# What RimM asks of a nanobody binder

The target is the ribosome maturation factor RimM, from Bacteroidota.

Target sequence: MASLRLENCVRIGYFQRTHGIEGTLVLDFSPEWGLSLASTTILILEINGLPVPWFIAEYGIRITSANTALVDLEWIEDDASAQKLCGLKVFLEKKEVIPAGKDQNYGTYEGFTIVDEQDEPVGLIIAENDYSGNFVFSVKTKKGTILVPYHPDLLIKADARQKKLTMQLPPGLVGI

Starting nanobody, numbered sequentially along the chain: EVQLVESGGGLVQAGGSLRLSCVASGISLSSSPMAWYRQPPGNERDWVATIRRKKTPYADSVKGRFTVSRDNAKNTLYLQMNSLEPEDTATYYCWDPIQVIWGQGTLVTVSS

A model of the two together, with the target as the first chain:
Amino acid sequence: MASLRLENCVRIGYFQRTHGIEGTLVLDFSPEWGLSLASTTILILEINGLPVPWFIAEYGIRITSANTALVDLEWIEDDASAQKLCGLKVFLEKKEVIPAGKDQNYGTYEGFTIVDEQDEPVGLIIAENDYSGNFVFSVKTKKGTILVPYHPDLLIKADARQKKLTMQLPPGLVGI
Amino acid sequence: EVQLVESGGGLVQAGGSLRLSCVASGISLSSSPMAWYRQPPGNERDWVATIRRKKTPYADSVKGRFTVSRDNAKNTLYLQMNSLEPEDTATYYCWDPIQVIWGQGTLVTVSS
């Protein structure tokens, strides 16, 4: 009974095109799935009418806009292989979805703890600011409040259940 | 031309073991996310397991009982099935989702 079935999945988008020559795919996705996408290690692809679990390569999700992500999949390492996946519908299992709240935008990370790549705590996000398209978190640390720039390329993982944001940060950032 | 040939199916009593083989030609298993699916009588094909470069994921119904392995030199994928139950009765298929190529299947019947 507990079989993987498309009826137990939600469609989040589709692979629109390839990006570069090393197998990266452009995922066009619905914005309400952004946190779920940033937190997942597996996508469900519909191929020949069947759900196909496909693992995301390490650091293989990079959200570039509200509707667009760069995706590296295991086994897909050249453009020819990636092109075979273009047009495919992309799903998540319903049981793995993080419900999107109305605060999914840049204002949704207030109250999250930032950690670095080593899972070492950096601080608490207390504000989010837009300085002419330069988005910045105000982060409370033991040594005071610091400004942490936000770019999609710096986000490794978001965990809405733990309110934890894993980001790639320079090692010395916290000490200022 | 790509071909997938499954073998090793048969009749086995509950609690028994079988090892299925899938021999590929025209494609290298070392570069493909091959998978096992099964089709119980009168039902749709269900996902069983997917080959990964790391720990292989399994459907909940077969975890701890089934193991996927491969021999790249023989271009062969294996499914070791232990502690078989009557609900494991199905035709078993290996599949390359990139090429959208199925094998012919091999029937496993588990009697009580």

Nothing here was measured in the laboratory: the structures and the effects on binding are all computational predictions.

## Step 1: P33S + I98L

The starting design is the first reference, meaning the best design so far. P33, in the binder's CDR1, rests against target residues W54 and W75. I98, in CDR3, sits against W54 and K84. This step makes both mutations together.

The pair is predicted to bind more tightly, so it becomes the new reference. S33 keeps both tryptophan contacts, and L98 keeps its own and adds the target's L85. The binder's W95 gives up contacts with I47 and V52. Leucine is as greasy as isoleucine, which probably suits this mostly hydrophobic patch, but the two mutations' shares can't be separated.

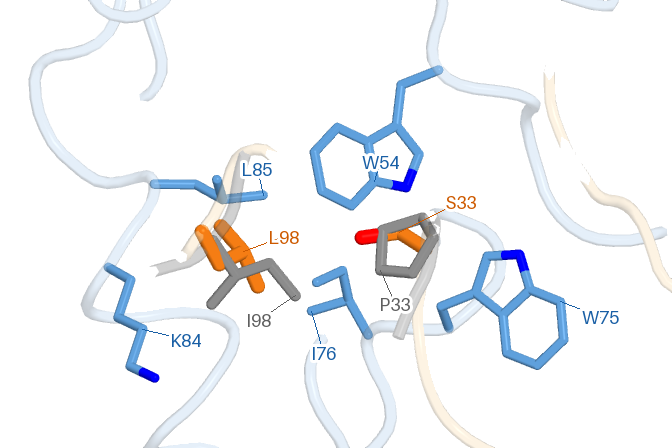
P33S and I98L near W54, W75, I76, K84 and L85 of the target; the old side chains are gray, the new ones orange and the target's residues blue. In every panel, a dashed line is a polar contact in that particular model; some don't hold up in repeat predictions, and the text doesn't count them.

## Step 2: L29M + P97H

L29, in CDR1, only grazes the target's W75. P97, in CDR3, lies against V52 and W54. One mutation swaps a greasy side chain for another; the other puts a polar ring in place of proline.

The predicted effect is strongly negative, and the reference stays. The model no longer settles on a reliable way of docking, so there are no new contacts to read. Histidine's polarity may suit V52 and W54 poorly, though L29M could also contribute.

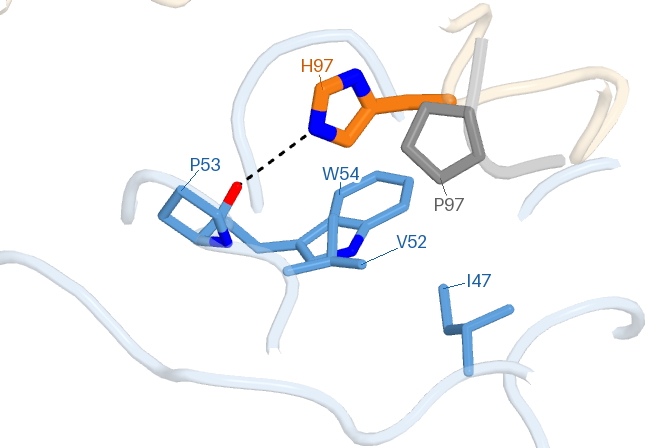
P97H near I47, V52, P53 and W54 of the target.

## Step 3: L29D + L98R

Here L29 is mutated again, this time to an acid, while L98 becomes arginine. In the reference, L29 has its slight contact with W75, and L98 is held among W54, K84 and L85.

This pair is predicted to impair binding severely, so it is not carried forward. Again the docked arrangement is too uncertain to interpret. A likely factor is that both mutations replace a hydrophobic side chain with a charged one, and L98 has much more contact to lose.

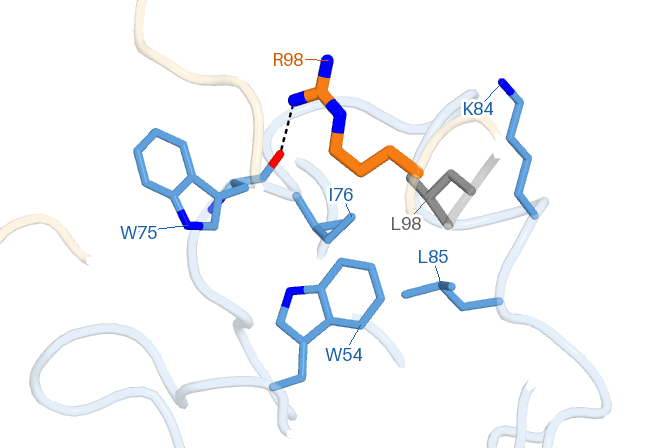
L98R near W54, W75, I76, K84 and L85 of the target.

## Step 4: S32I

S32, in CDR1, makes only slight contact with W75. The mutation offers that tryptophan a larger, greasier neighbor.

Predicted binding is essentially unchanged, and the reference stays. I32 touches W75 as lightly as serine did, while W95 regains its contact with V52. Extra hydrophobic bulk probably counts for little where it finds no extra surface to cover.

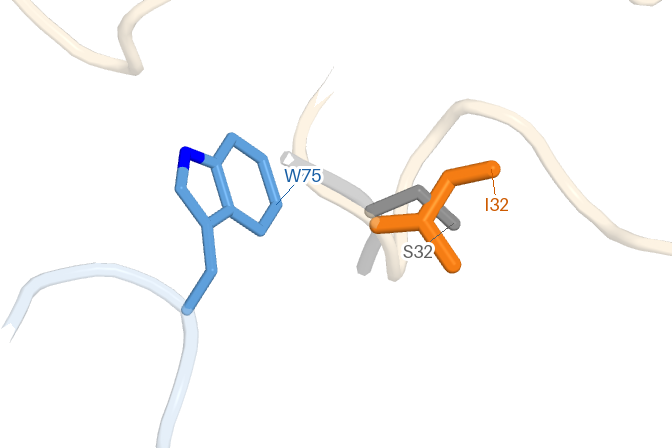
S32I near W75 of the target.

## Step 5: S30Y + K54I

S30 is another CDR1 residue at the margin, brushing W75. K54, in CDR2, has a firmer role: it forms a salt bridge with the target's E58. The step brings in an aromatic ring at the first position and removes the charge at the second.

The double mutant is predicted to bind more weakly, and the reference stands. Y30 does no more than S30 did, and I54 has no lasting contact with the target. The binder's R45 does gain contact with L50. The lost salt bridge is a plausible cause, although S30Y was not tested alone.

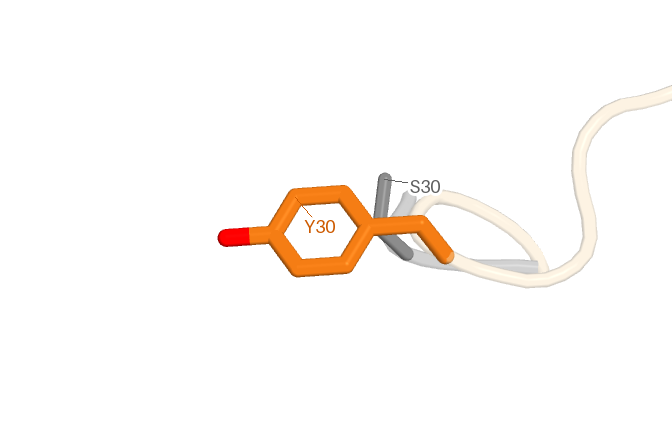
S30Y, with no target residue close enough to be drawn.

## Step 6: S30A + S32G + L98T

Three mutations trim side chains. S30 and S32 touch W75 only lightly, whereas L98 fills the space by W54, K84 and L85.

Together they are expected to reduce affinity greatly, so none is kept. The model finds no dependable placement for the binder. Threonine is smaller and more polar than leucine, which may leave the hydrophobic contact at 98 poorly filled, but the CDR1 changes can't be ruled out.

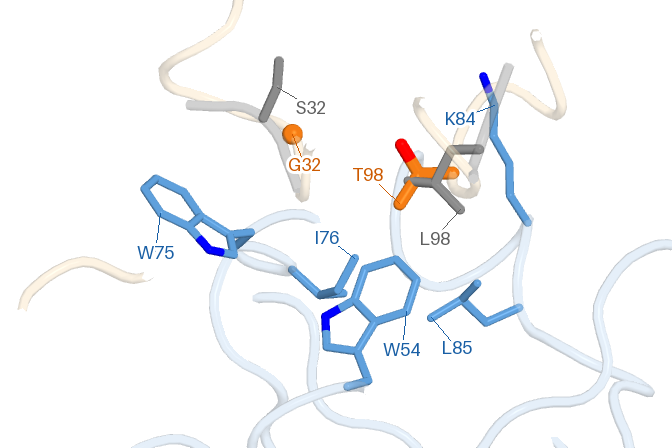
S32G and L98T near W54, W75, I76, K84 and L85 of the target.

## Step 7: P57F + L98D

P57, in CDR2, rests on the target's F55, and the mutation sets a large aromatic ring there. At the other end of the interface, L98 becomes aspartate, an acid that would lie near the basic K84.

The combination is expected to hurt binding badly, and the reference is retained. No trustworthy interface emerges. Any attraction to K84 evidently doesn't rescue the design; aspartate's charge is probably a poor match for the greasy surroundings of L98. What P57F contributes remains unknown.

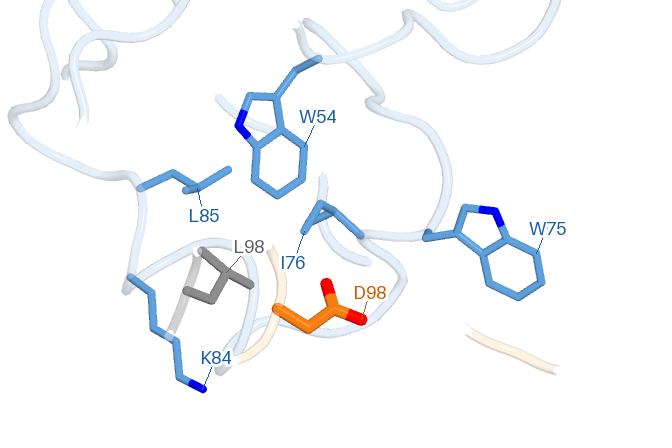
L98D near W54, W75, I76, K84 and L85 of the target.

## Step 8: P57K

Now P57 is mutated alone, from a compact, uncharged residue on F55 to a long, positively charged one.

K57 is predicted to weaken binding, and the reference does not change. The new side chain still touches F55 and also reaches W75, which R52 and K55 of the binder now contact too. In exchange, S33 loses both W54 and W75, and W47 loses L4. The long, charged lysine may fit less well here than compact proline, at the expense of contacts elsewhere.

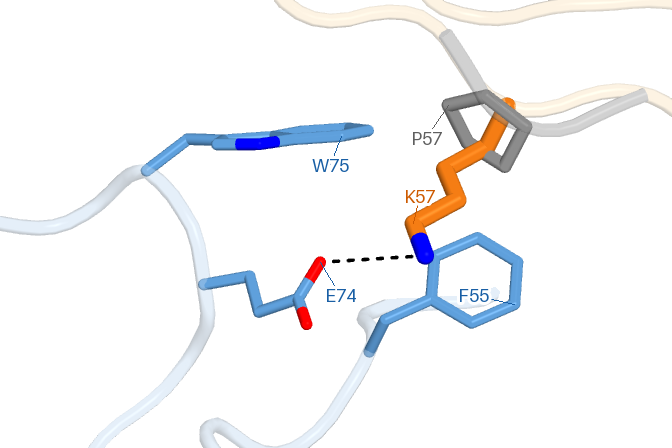
P57K near F55, E74 and W75 of the target, with the old binder laid onto the new pose.

## Step 9: S33R + R52L + P57A

S33 touches W54 and W75. R52, in CDR2, lies on F55 and forms a salt bridge with E74. P57 also sits on F55. The three mutations add a charge at 33, remove one at 52 and shrink the side chain at 57.

The predicted effect is negative, so the reference holds. R33's side chain hydrogen-bonds to the backbone of P53 and stays on W54. L52 touches F55, E74 and W75, and A57 keeps F55. K55 picks up a salt bridge with E74, but K54 loses its own with E58, and I51 loses a backbone hydrogen bond to W75. These losses may outweigh the gains, though no single mutation can be blamed.

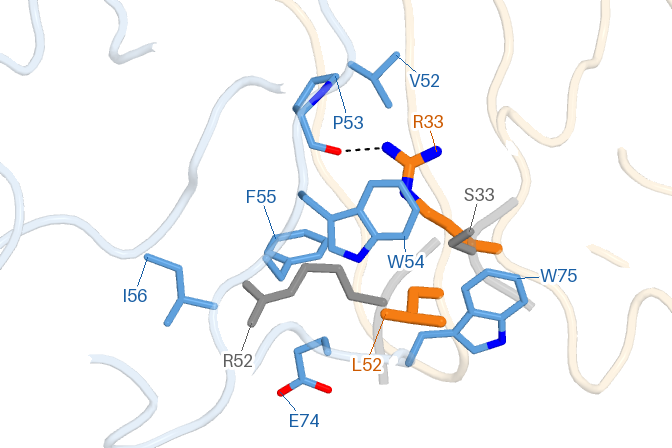
S33R and R52L near V52, P53, W54, F55, I56, E74 and W75 of the target.

## Step 10: R52G

R52 is now mutated alone. Glycine has no side chain, so it can replace neither the contact with F55 nor the salt bridge with E74.

The mutation is predicted to improve binding by a wide margin, and R52G joins the reference. G52 itself only skims F55, E74 and W75. Its neighbors do more: R53 gains a backbone hydrogen bond to E74 and further contact with it, and K55 now rests on F55. Removing a bulky side chain may let this part of CDR2 sit better against the target.

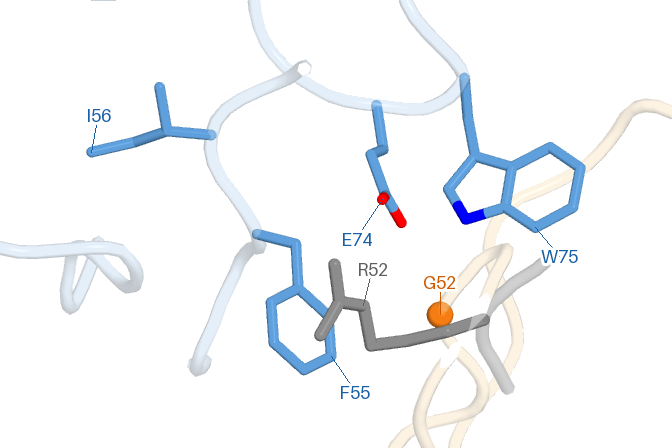
R52G near F55, I56, E74 and W75 of the target.

## Step 11: I51E + K54L

I51, in CDR2, hydrogen-bonds through its backbone to W75, and K54 holds its salt bridge with E58. The mutations place an acid at 51 and a neutral, greasy side chain at 54.

This version is predicted to bind far more weakly, and the reference remains. E51 keeps only a faint contact with W75, and L54 has no steady partner. The pair removes a positive charge and adds a negative one near a target surface that carries E58, E74 and E77, a likely electrostatic penalty.

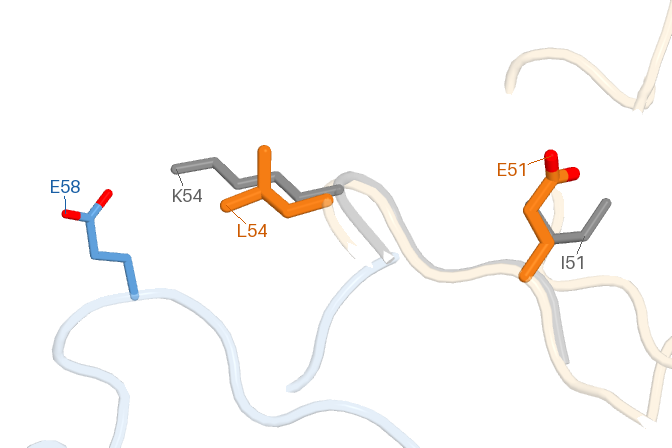
I51E and K54L near E58 of the target.

## Step 12: S31R + K55R + P57L

S31, in CDR1, has slight contact with W75. K55 rests on F55, and P57 on I42 and F55. The step adds a positive charge at 31, keeps one at 55 and puts a larger hydrophobic side chain at 57.

Together these mutations are expected to enhance affinity, and all three are carried forward. R31 still makes only light contact. R55 stays on F55 and gains a hydrogen bond to T41, L57 keeps both of its partners, and the binder's T50 now meets F55. The extra hydrogen bond may help, but the step doesn't show which mutation matters most.

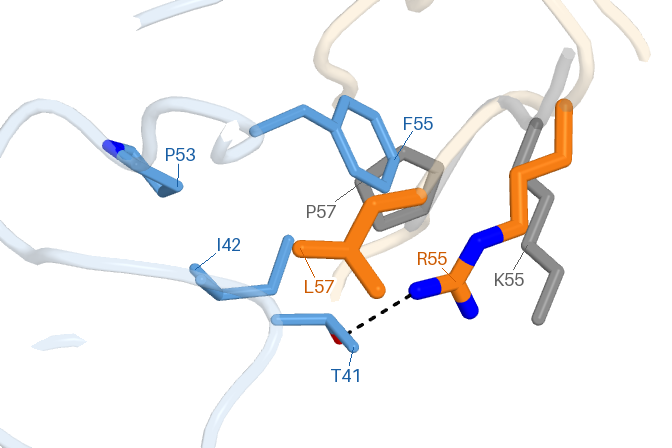
K55R and P57L near T41, I42, P53 and F55 of the target.

## Step 13: R53K

R53, in CDR2, hydrogen-bonds through its backbone to E74, lies against E74 and W75, and forms a salt bridge with E77. Lysine keeps the positive charge on a different side chain.

The predicted effect is close to neutral, and the reference stays. K53 reproduces every one of these contacts, as the conserved charge would suggest.

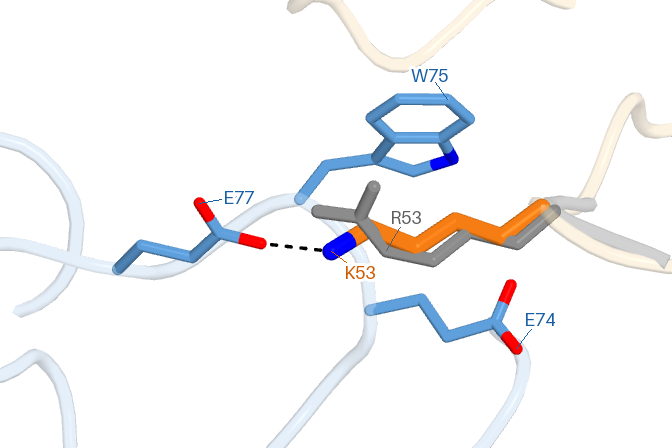
R53K near E74, W75 and E77 of the target.

## Step 14: R53K + L98V

R53K returns, now with L98V. In the current reference L98 touches W54, I76, K84 and L85; valine is equally greasy but smaller.

Predicted binding again barely moves, so the reference is kept. K53 holds the same contacts as R53. V98 keeps W54 and K84 but loses I76 and L85, while T50 gains a side-chain hydrogen bond to the backbone of P53. Valine's hydrophobic character is probably enough to preserve most of what this position provides.

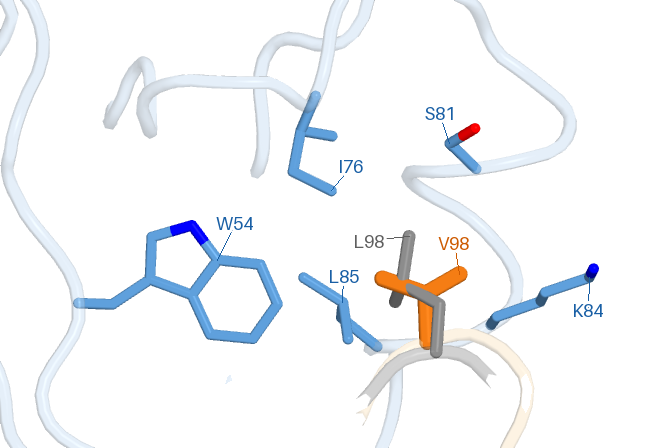
L98V near W54, I76, S81, K84 and L85 of the target.

## Step 15: R53M

This mutation removes the charge at 53 altogether, testing the salt bridge with E77 while keeping a long side chain.

M53 is predicted to bind about as well as R53, and the reference stands. The salt bridge is gone, but the backbone hydrogen bond to E74 and the contacts with E74 and W75 persist. Those remaining contacts may be what matters most here.

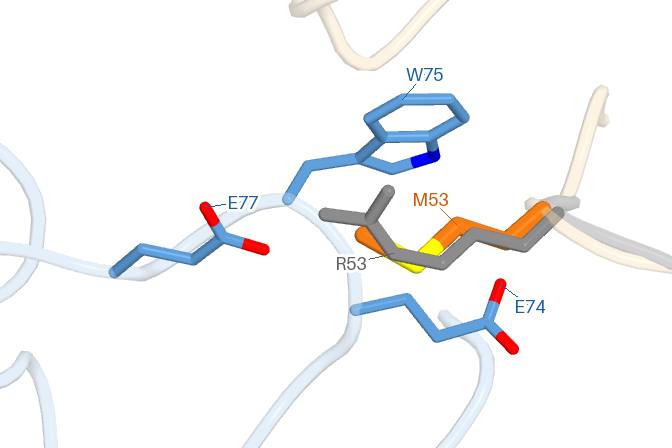
R53M near E74, W75 and E77 of the target.

## The final design

The best design overall is the reference set in step 12, carrying S31R, P33S, R52G, K55R, P57L and I98L. It is predicted to bind far more tightly than the starting nanobody.

Final nanobody: EVQLVESGGGLVQAGGSLRLSCVASGISLSRSSMAWYRQPPGNERDWVATIGRKRTLYADSVKGRFTVSRDNAKNTLYLQMNSLEPEDTATYYCWDPLQVIWGQGTLVTVSS

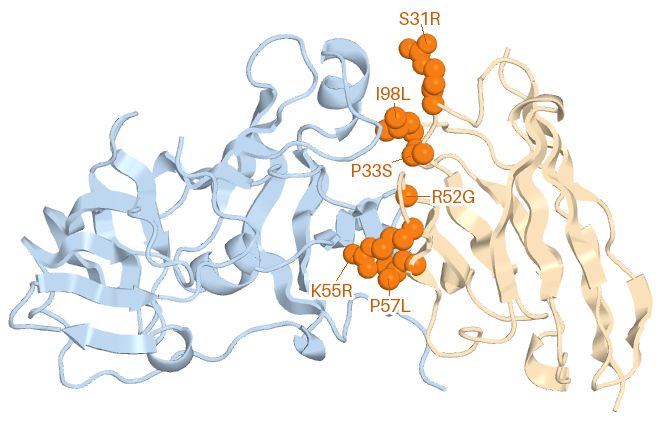
The whole final complex, with the target in pale blue, the binder in pale orange and the side chains that differ from the start as orange spheres.

## What this target wants from a binder

At the CDR3 end, the predictions favor a hydrophobic side chain at 98, against W54, I76, K84 and L85 of the target. Isoleucine, leucine and valine all serve, while arginine, threonine and aspartate appear only in designs that fail badly, always with other mutations. Proline at 97 suits V52 and W54; histidine is doubtful, though it too was tested in a pair.

In CDR2, the clearest lesson is glycine at 52, since that mutation was tested alone. Keep lysine at 54 to pair with E58: both designs that lose it are predicted to be weaker, though each carries a second mutation. At 55, a long, positively charged side chain can lie on F55, and arginine also reaches T41. At 57, leucine belongs to a favorable combination, while lysine alone is unfavorable. Position 53 is tolerant: arginine, lysine and methionine come out alike. An acid at 51 is best avoided, given the acidic residues nearby.

In CDR1, serine at 33 sits well against W54 and W75, whereas positions 30 to 32 touch the target only lightly and offer little evident return. Y37, D46, W47 and W95 also contact the target but were never mutated, so keeping them is the cautious choice rather than a tested rule.